# Designing a minibinder against a Streptomyces anti-sigma factor antagonist

A protein surface that mixes greasy and charged side chains poses a double problem: a binder must cover the hydrophobic groups while leaving nearby charges either paired or solvated. The target here, an anti-sigma factor antagonist from Streptomyces, offered such a surface to a 64-residue minibinder. All structures and outcomes below were computed, not measured.

Target sequence: MVERTVDTAMHTYTVGDQFVLALRGELDLALALTLQPVMGEALPPRPGTVVVNLCQVSFMDCSGLALLCRLRERVNDRGGRLMLLSPRPVVRRLLRLAPLDERFVVIDRLLPARTLN

Starting binder: MVEEVKRLLEELAKKDPKYEKFKIRFFAYFEFIKENDSEIGKYFSEETGALAWLIELEDFLLSQ

The target site combined nonpolar residues, including F59, L65, A66, L94 and L97, with the acids E26, D28 and E73 and the bases R70 and R93. The binder met it with helices 2, 3 and 4 and a connecting loop. Every mutation was made in the binder and judged against the parent sequence, the best design up to that point.

## 1. E39L and E58K

The complex bearing E39L and E58K was predicted to be far looser than the parent's. Binder E39, on helix 3, had formed a salt bridge with target R70, and binder E58, on helix 4, another with target R93. Leucine cannot pair with arginine and lysine would repel it, so either change could have contributed. No reliable pose emerged, and the parent stayed.

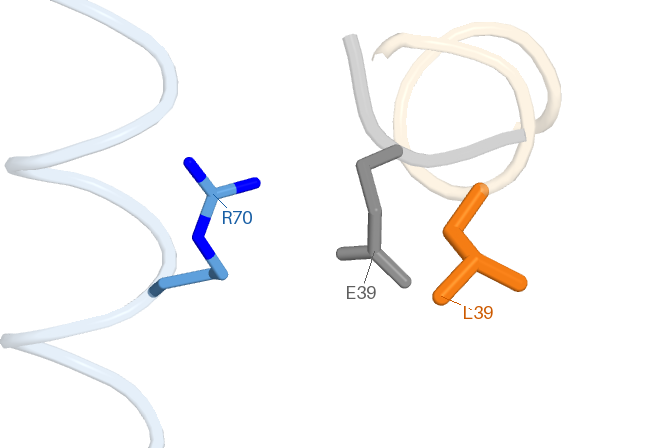
E39L near target R70, overlaid on the parent's pose, with the old side chain gray, the new one orange and target residues blue. Here and below, any dashes link polar atoms that lie close in one sampled model; the text follows the consensus of the predictions, so the two can differ.

## 2. F44N

Putting F44N into the binder sharply lowered predicted affinity, and it was discarded. The loop residue F44 had rested against target C62, L65, A66 and C69. The mutant could not be placed with confidence, but a small polar amide is probably a poor cover for that nonpolar patch.

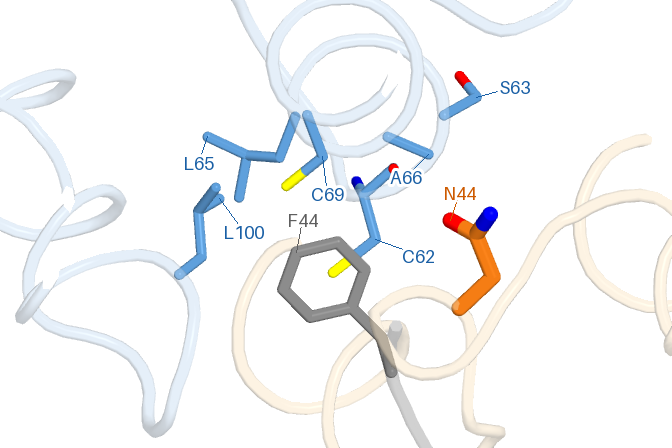
F44N overlaid on the parent's pose, beside target C62, L65, A66 and C69.

## 3. R25F and Y43F

Relative to the parent sequence, R25F with Y43F greatly weakened the modelled association. Binder R25, on helix 2, had paired with target E26 and D28, while binder Y43, on helix 3, had hydrogen-bonded to target E73. Phenylalanine can do neither job. The pose was uncertain, the two effects could not be separated, and both mutations were dropped.

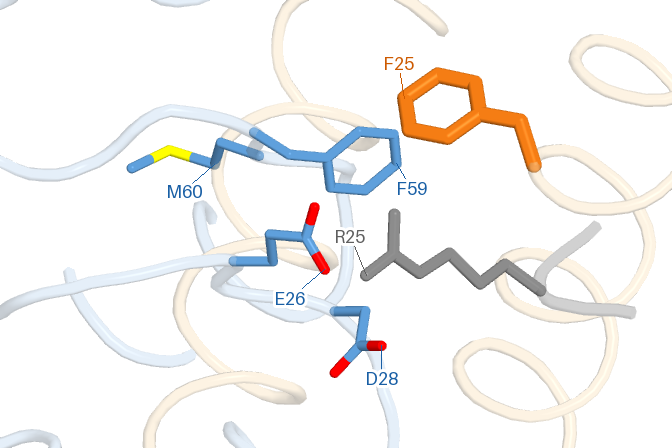
R25F overlaid on the parent's pose, near target E26, D28 and F59.

## 4. I55V

With I55V, the computed complex was looser than the parent's. Binder I55, on helix 4, had leaned on target R93 and L94. Valine is one carbon shorter and may have filled that space less well, although no dependable pose confirmed this. Isoleucine was retained.

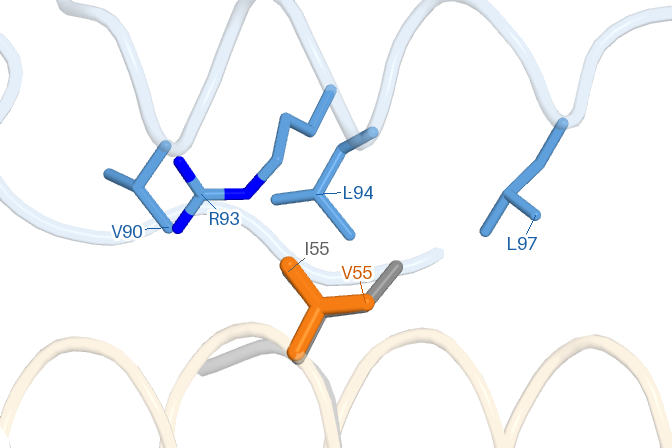
I55V beside target V90, R93, L94 and L97.

## 5. Y29H and E39D

When Y29H and E39D were introduced, expected affinity fell steeply. Binder Y29, on helix 2, had covered target C62 and S63, and histidine offers a smaller, more polar ring. Aspartate kept the charge at binder position 39 but had less reach toward target R70. With no trustworthy pose, both explanations remained tentative, and neither mutation was kept.

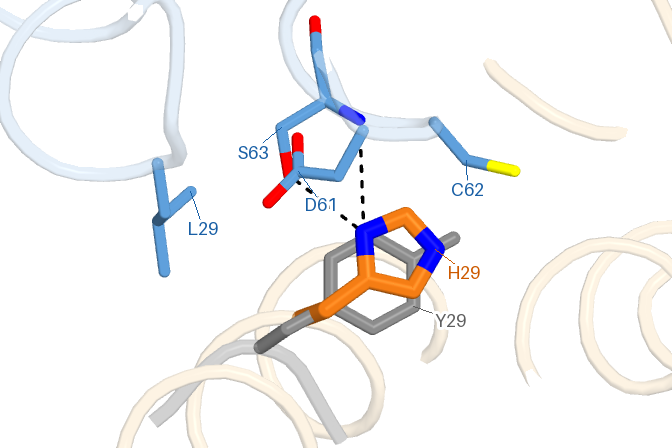
Y29H near target L29, D61, C62 and S63.

## 6. Y29F and E39M

Compared with the parent, Y29F and E39M left the predicted association much weaker and were rejected. The binder lost the hydroxyl on the ring beside target C62 and S63, along with the charge facing target R70. Its placement was again unresolved. Every replacement of E39 had now fared badly, but always alongside another mutation.

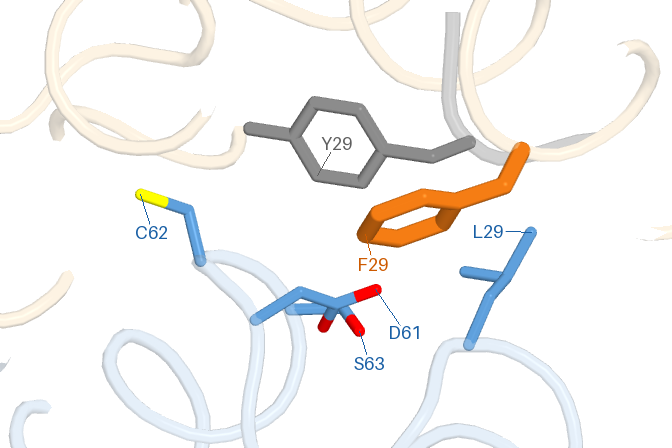
Y29F overlaid on the parent's pose, near target L29, D61, C62 and S63.

## 7. F44L and E56T

The complex carrying F44L and E56T was modelled as looser, so the parent stood. Leucine kept the binder's loop hydrophobic but offered less surface to target L65 and its neighbours. Binder E56, on helix 4, had touched target F59 and L94 and hydrogen-bonded to the backbone of target M60. Threonine may be too short for that, though the prediction settled on no clear pose.

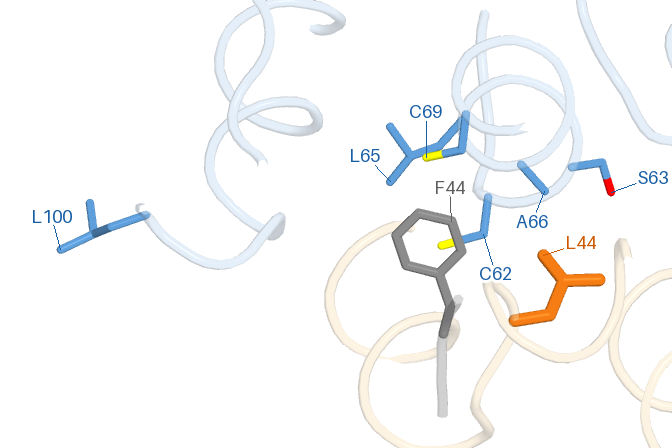
F44L beside target C62, L65, A66 and C69.

## 8. F44G

Introducing F44G caused a large drop in computed affinity, and it was set aside. Glycine removed the side chain that had covered target C62, L65, A66 and C69, and no convincing pose remained. Together with F44N, this suggested that the binder's loop needed a bulky nonpolar group here.

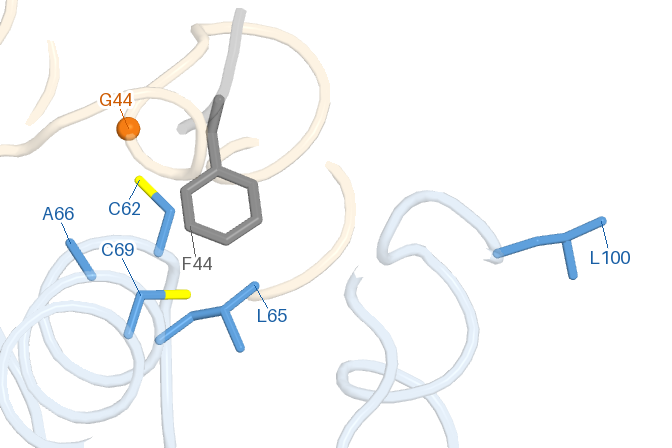
F44G facing target C62, L65, A66 and C69.

## 9. F22L

Against the parent sequence, F22L strengthened the predicted association. Binder F22, on helix 2, had packed against target F59, whereas leucine only grazed it. Elsewhere, binder Y29 gained a contact with target D61. These changes did not clearly explain the improvement. The F22L design became the parent.

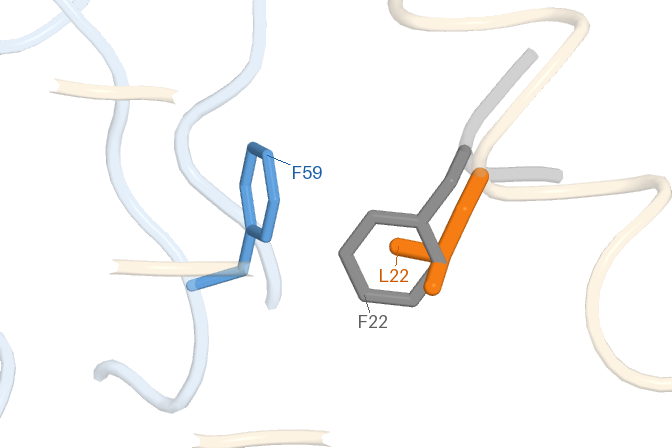
F22L beside target F59.

## 10. R25K

The complex with R25K was expected to be much looser than the new parent's. Binder R25 had formed salt bridges with target E26 and D28. Lysine preserves the charge but has less reach and fewer hydrogen-bond donors, which may have mattered in this sequence. No credible pose was available to check, and the parent was unchanged.

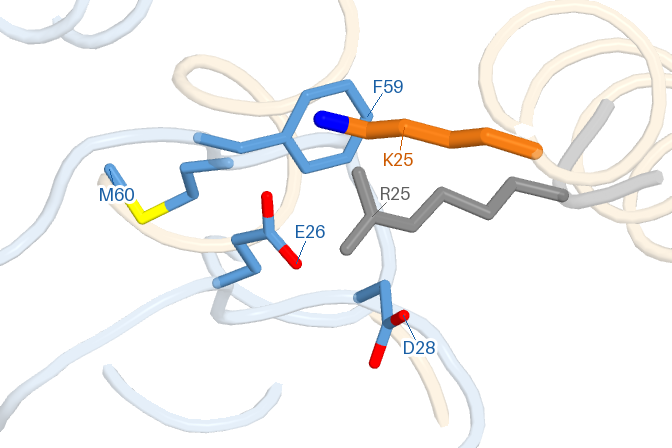
R25K overlaid on the parent's pose, near target E26, D28 and F59.

## 11. K21E and I55D

Adding K21E and I55D lowered modelled affinity drastically, and neither was carried forward. Binder K21, on helix 2, had paired with target E26, which glutamate would repel. Binder I55 now lay against target R93, L94 and L97, where aspartate would bring a charge next to two leucines. The pose was doubtful, and either mutation might have been responsible.

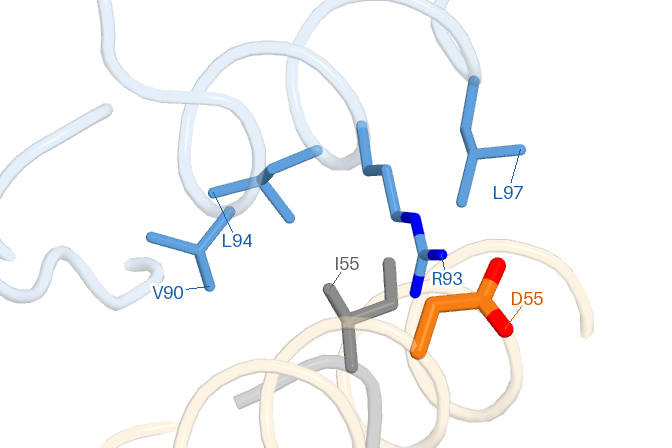
I55D near target V90, R93, L94 and L97.

## 12. L22W

Relative to the parent, L22W left the predicted association about the same. Tryptophan packed against target F59, which leucine had merely brushed. Binder R25 also reached that ring, while binder I40 lost contact with target A66. More contact at position 22 evidently brought no net benefit, and leucine stayed.

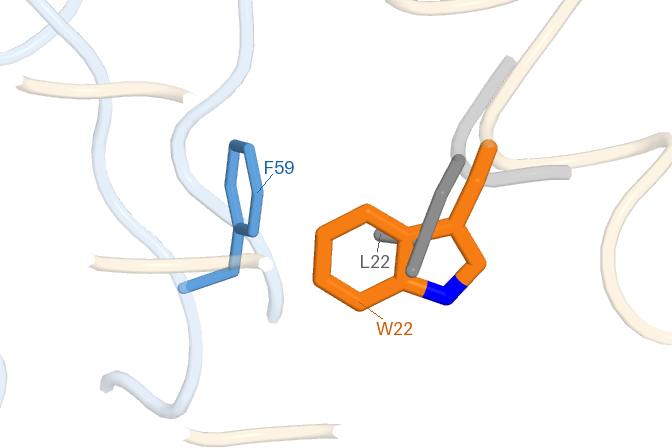
L22W beside target F59.

## 13. I40L and Y43V

With I40L and Y43V, both on helix 3, the computed complex was looser. Binder residue 40 left target C62 and S63, kept A66, and reached target A32, L33, Q36 and L67. Binder V43 still touched target A66, C69 and R70 but lost the tyrosine's hydrogen bond to E73. Despite a new salt bridge from binder D59 to target R93, the shifted packing and missing hydrogen bond may have been costly. The pair was dropped.

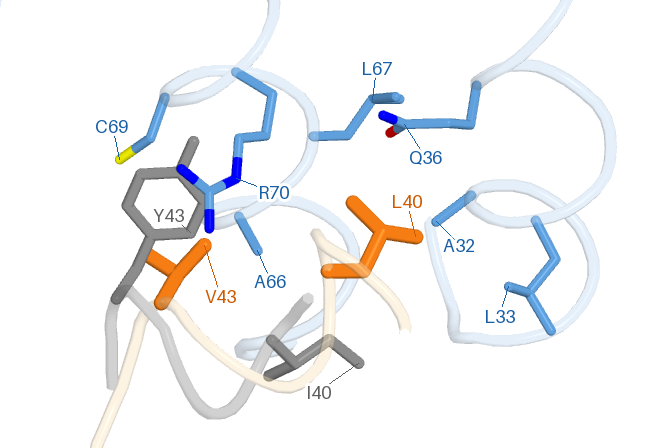
I40L and Y43V among target A32, L33, Q36, A66, L67, C69 and R70.

## 14. R25K and G49Q

When R25K and G49Q went in together, predicted affinity rose. Binder K25 kept the salt bridges to target E26 and D28. On helix 4, Q49 packed against target C62, which glycine had hardly reached. Binder L22 settled against target F59 and binder D59 paired with target R88, while binder Y29 left target C62.

Since R25K alone had fared badly in the same parent, G49Q probably made the difference, perhaps by filling space or steadying the helix. It was never tested alone. Both mutations entered the parent sequence.

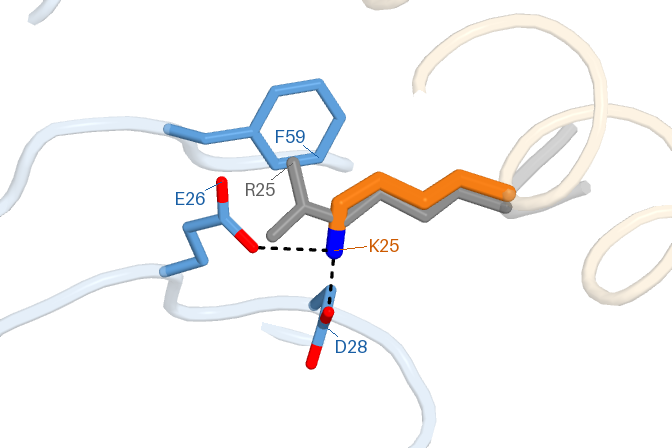
R25K near target E26, D28 and F59.

## 15. Y29S and T48V

Compared with that parent, Y29S and T48V greatly weakened the modelled association and were discarded. Binder Y29 had covered target D61 and S63, which serine scarcely touched. Binder V48, on helix 4, met target L97 just as threonine had. Loss of the ring therefore seemed the likelier cause, although it was not isolated.

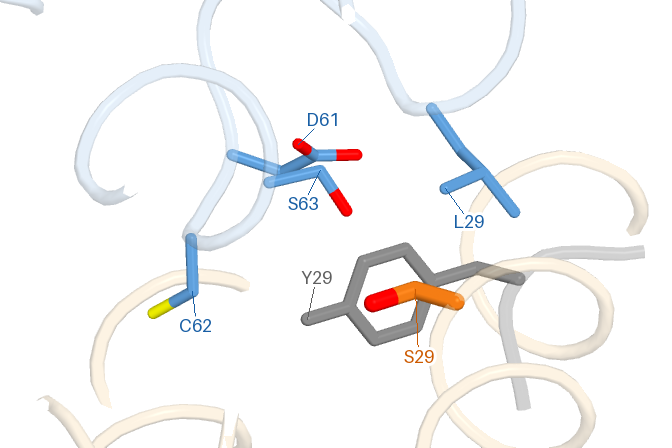
Y29S near target L29, D61, C62 and S63.

## 16. F32Y and E56Q

The complex bearing F32Y and E56Q was predicted to be tighter. Binder Y32, on helix 2, kept the contacts with target L29 and L33. Binder Q56 still touched target F59, M60 and L94 and hydrogen-bonded to the M60 backbone. The salt bridge from binder D59 to target R88 disappeared, so the contacts did not explain the gain. A neutral amide may be easier to bury than a carboxylate, but neither mutation could be credited alone. Both were carried forward.

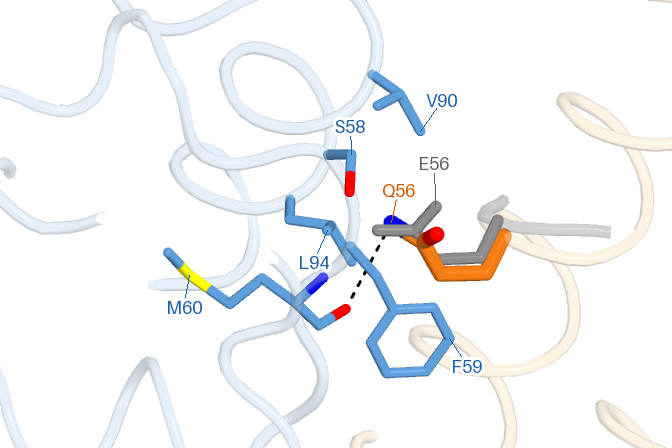
E56Q among target F59, M60, V90 and L94.

## 17. F44L and A52R

Putting F44L and A52R into the binder sharply reduced expected affinity, and the parent was kept. Leucine again shrank the loop's cover over target C62, L65, A66 and C69. Binder A52, on helix 4, had lightly touched target C62, L94 and L97, a nonpolar setting that arginine might crowd. Without a reliable pose, these remained inferences.

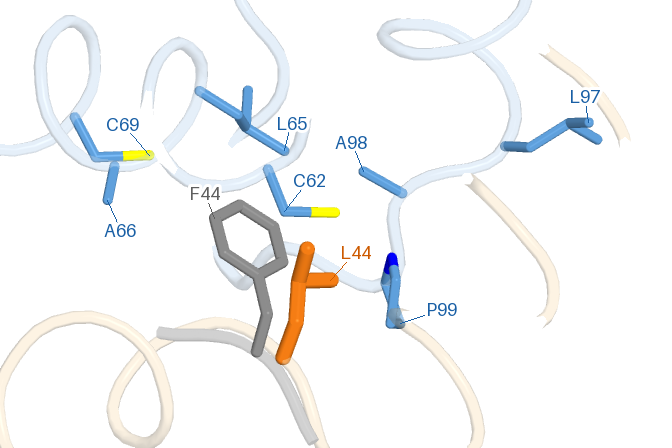
F44L near target C62, L65, A66, C69 and L97.

## 18. W53F

Relative to the parent sequence, W53F strengthened the computed association and was adopted. On helix 4, phenylalanine kept the tryptophan's contacts with target F59 and D61. Binder K25 gained target F59, while binder F44 lost target C69 and binder Q56 lost its side-on packing with target M60 but kept the hydrogen bond. The smaller ring may have fitted more easily, though the contacts gave no clear reason.

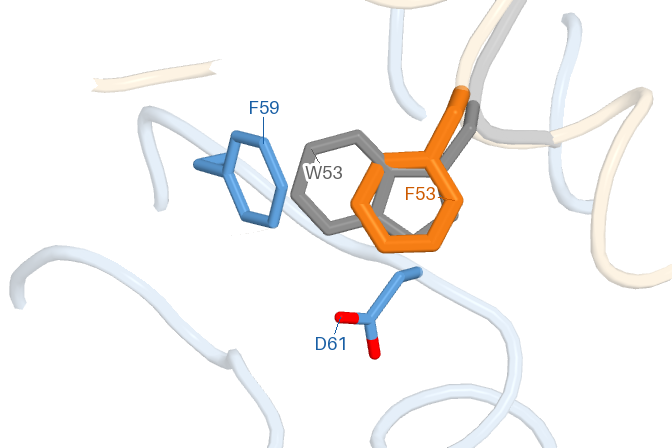
W53F beside target F59 and D61.

## The final design and what the target favors

Design 18 was the best overall, with a confidently modelled interface and far stronger predicted binding than the start. It carried F22L, R25K, F32Y, G49Q, W53F and E56Q.

Final binder: MVEEVKRLLEELAKKDPKYEKLKIKFFAYFEYIKENDSEIGKYFSEETQALAFLIQLEDFLLSQ

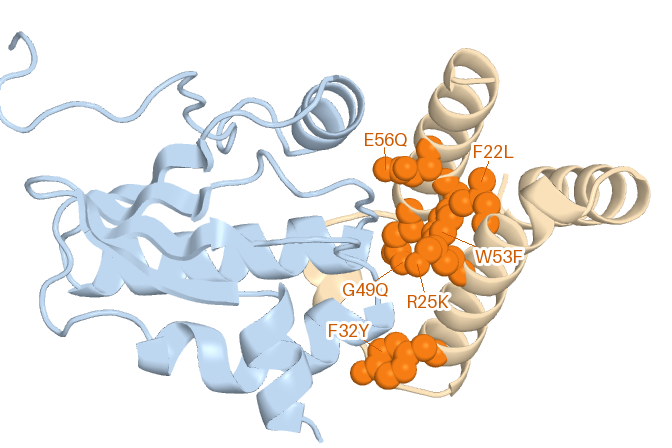
The final complex, with the target pale blue, the binder pale orange and side chains that differ from the start as orange spheres.

The predictions favored a well-filled nonpolar core. Single mutations supported binder F44 over target C62, L65 and A66, and binder I55 against target R93, L94 and L97. Around target F59, bigger was not better: phenylalanine beat tryptophan at binder position 53, and leucine matched tryptophan at 22.

Evidence for the polar contacts came largely from paired mutations and was less certain. The favored binders placed positive residues at 21 and 25 opposite target E26 and D28, and glutamates at 39 and 58 opposite target R70 and R93. They kept tyrosines at 29 and 43, the latter bonding to target E73. The best also had Y32 on target L29 and L33, Q49 on target C62, and Q56 reaching the target's M60 backbone.

The predictions argued against shrinking binder residues 29, 44 or 55, breaking charge pairs, or adding charges beside the target's leucines. Even a conservative swap called for caution, since lysine at binder position 25 was favored only in the company of Q49.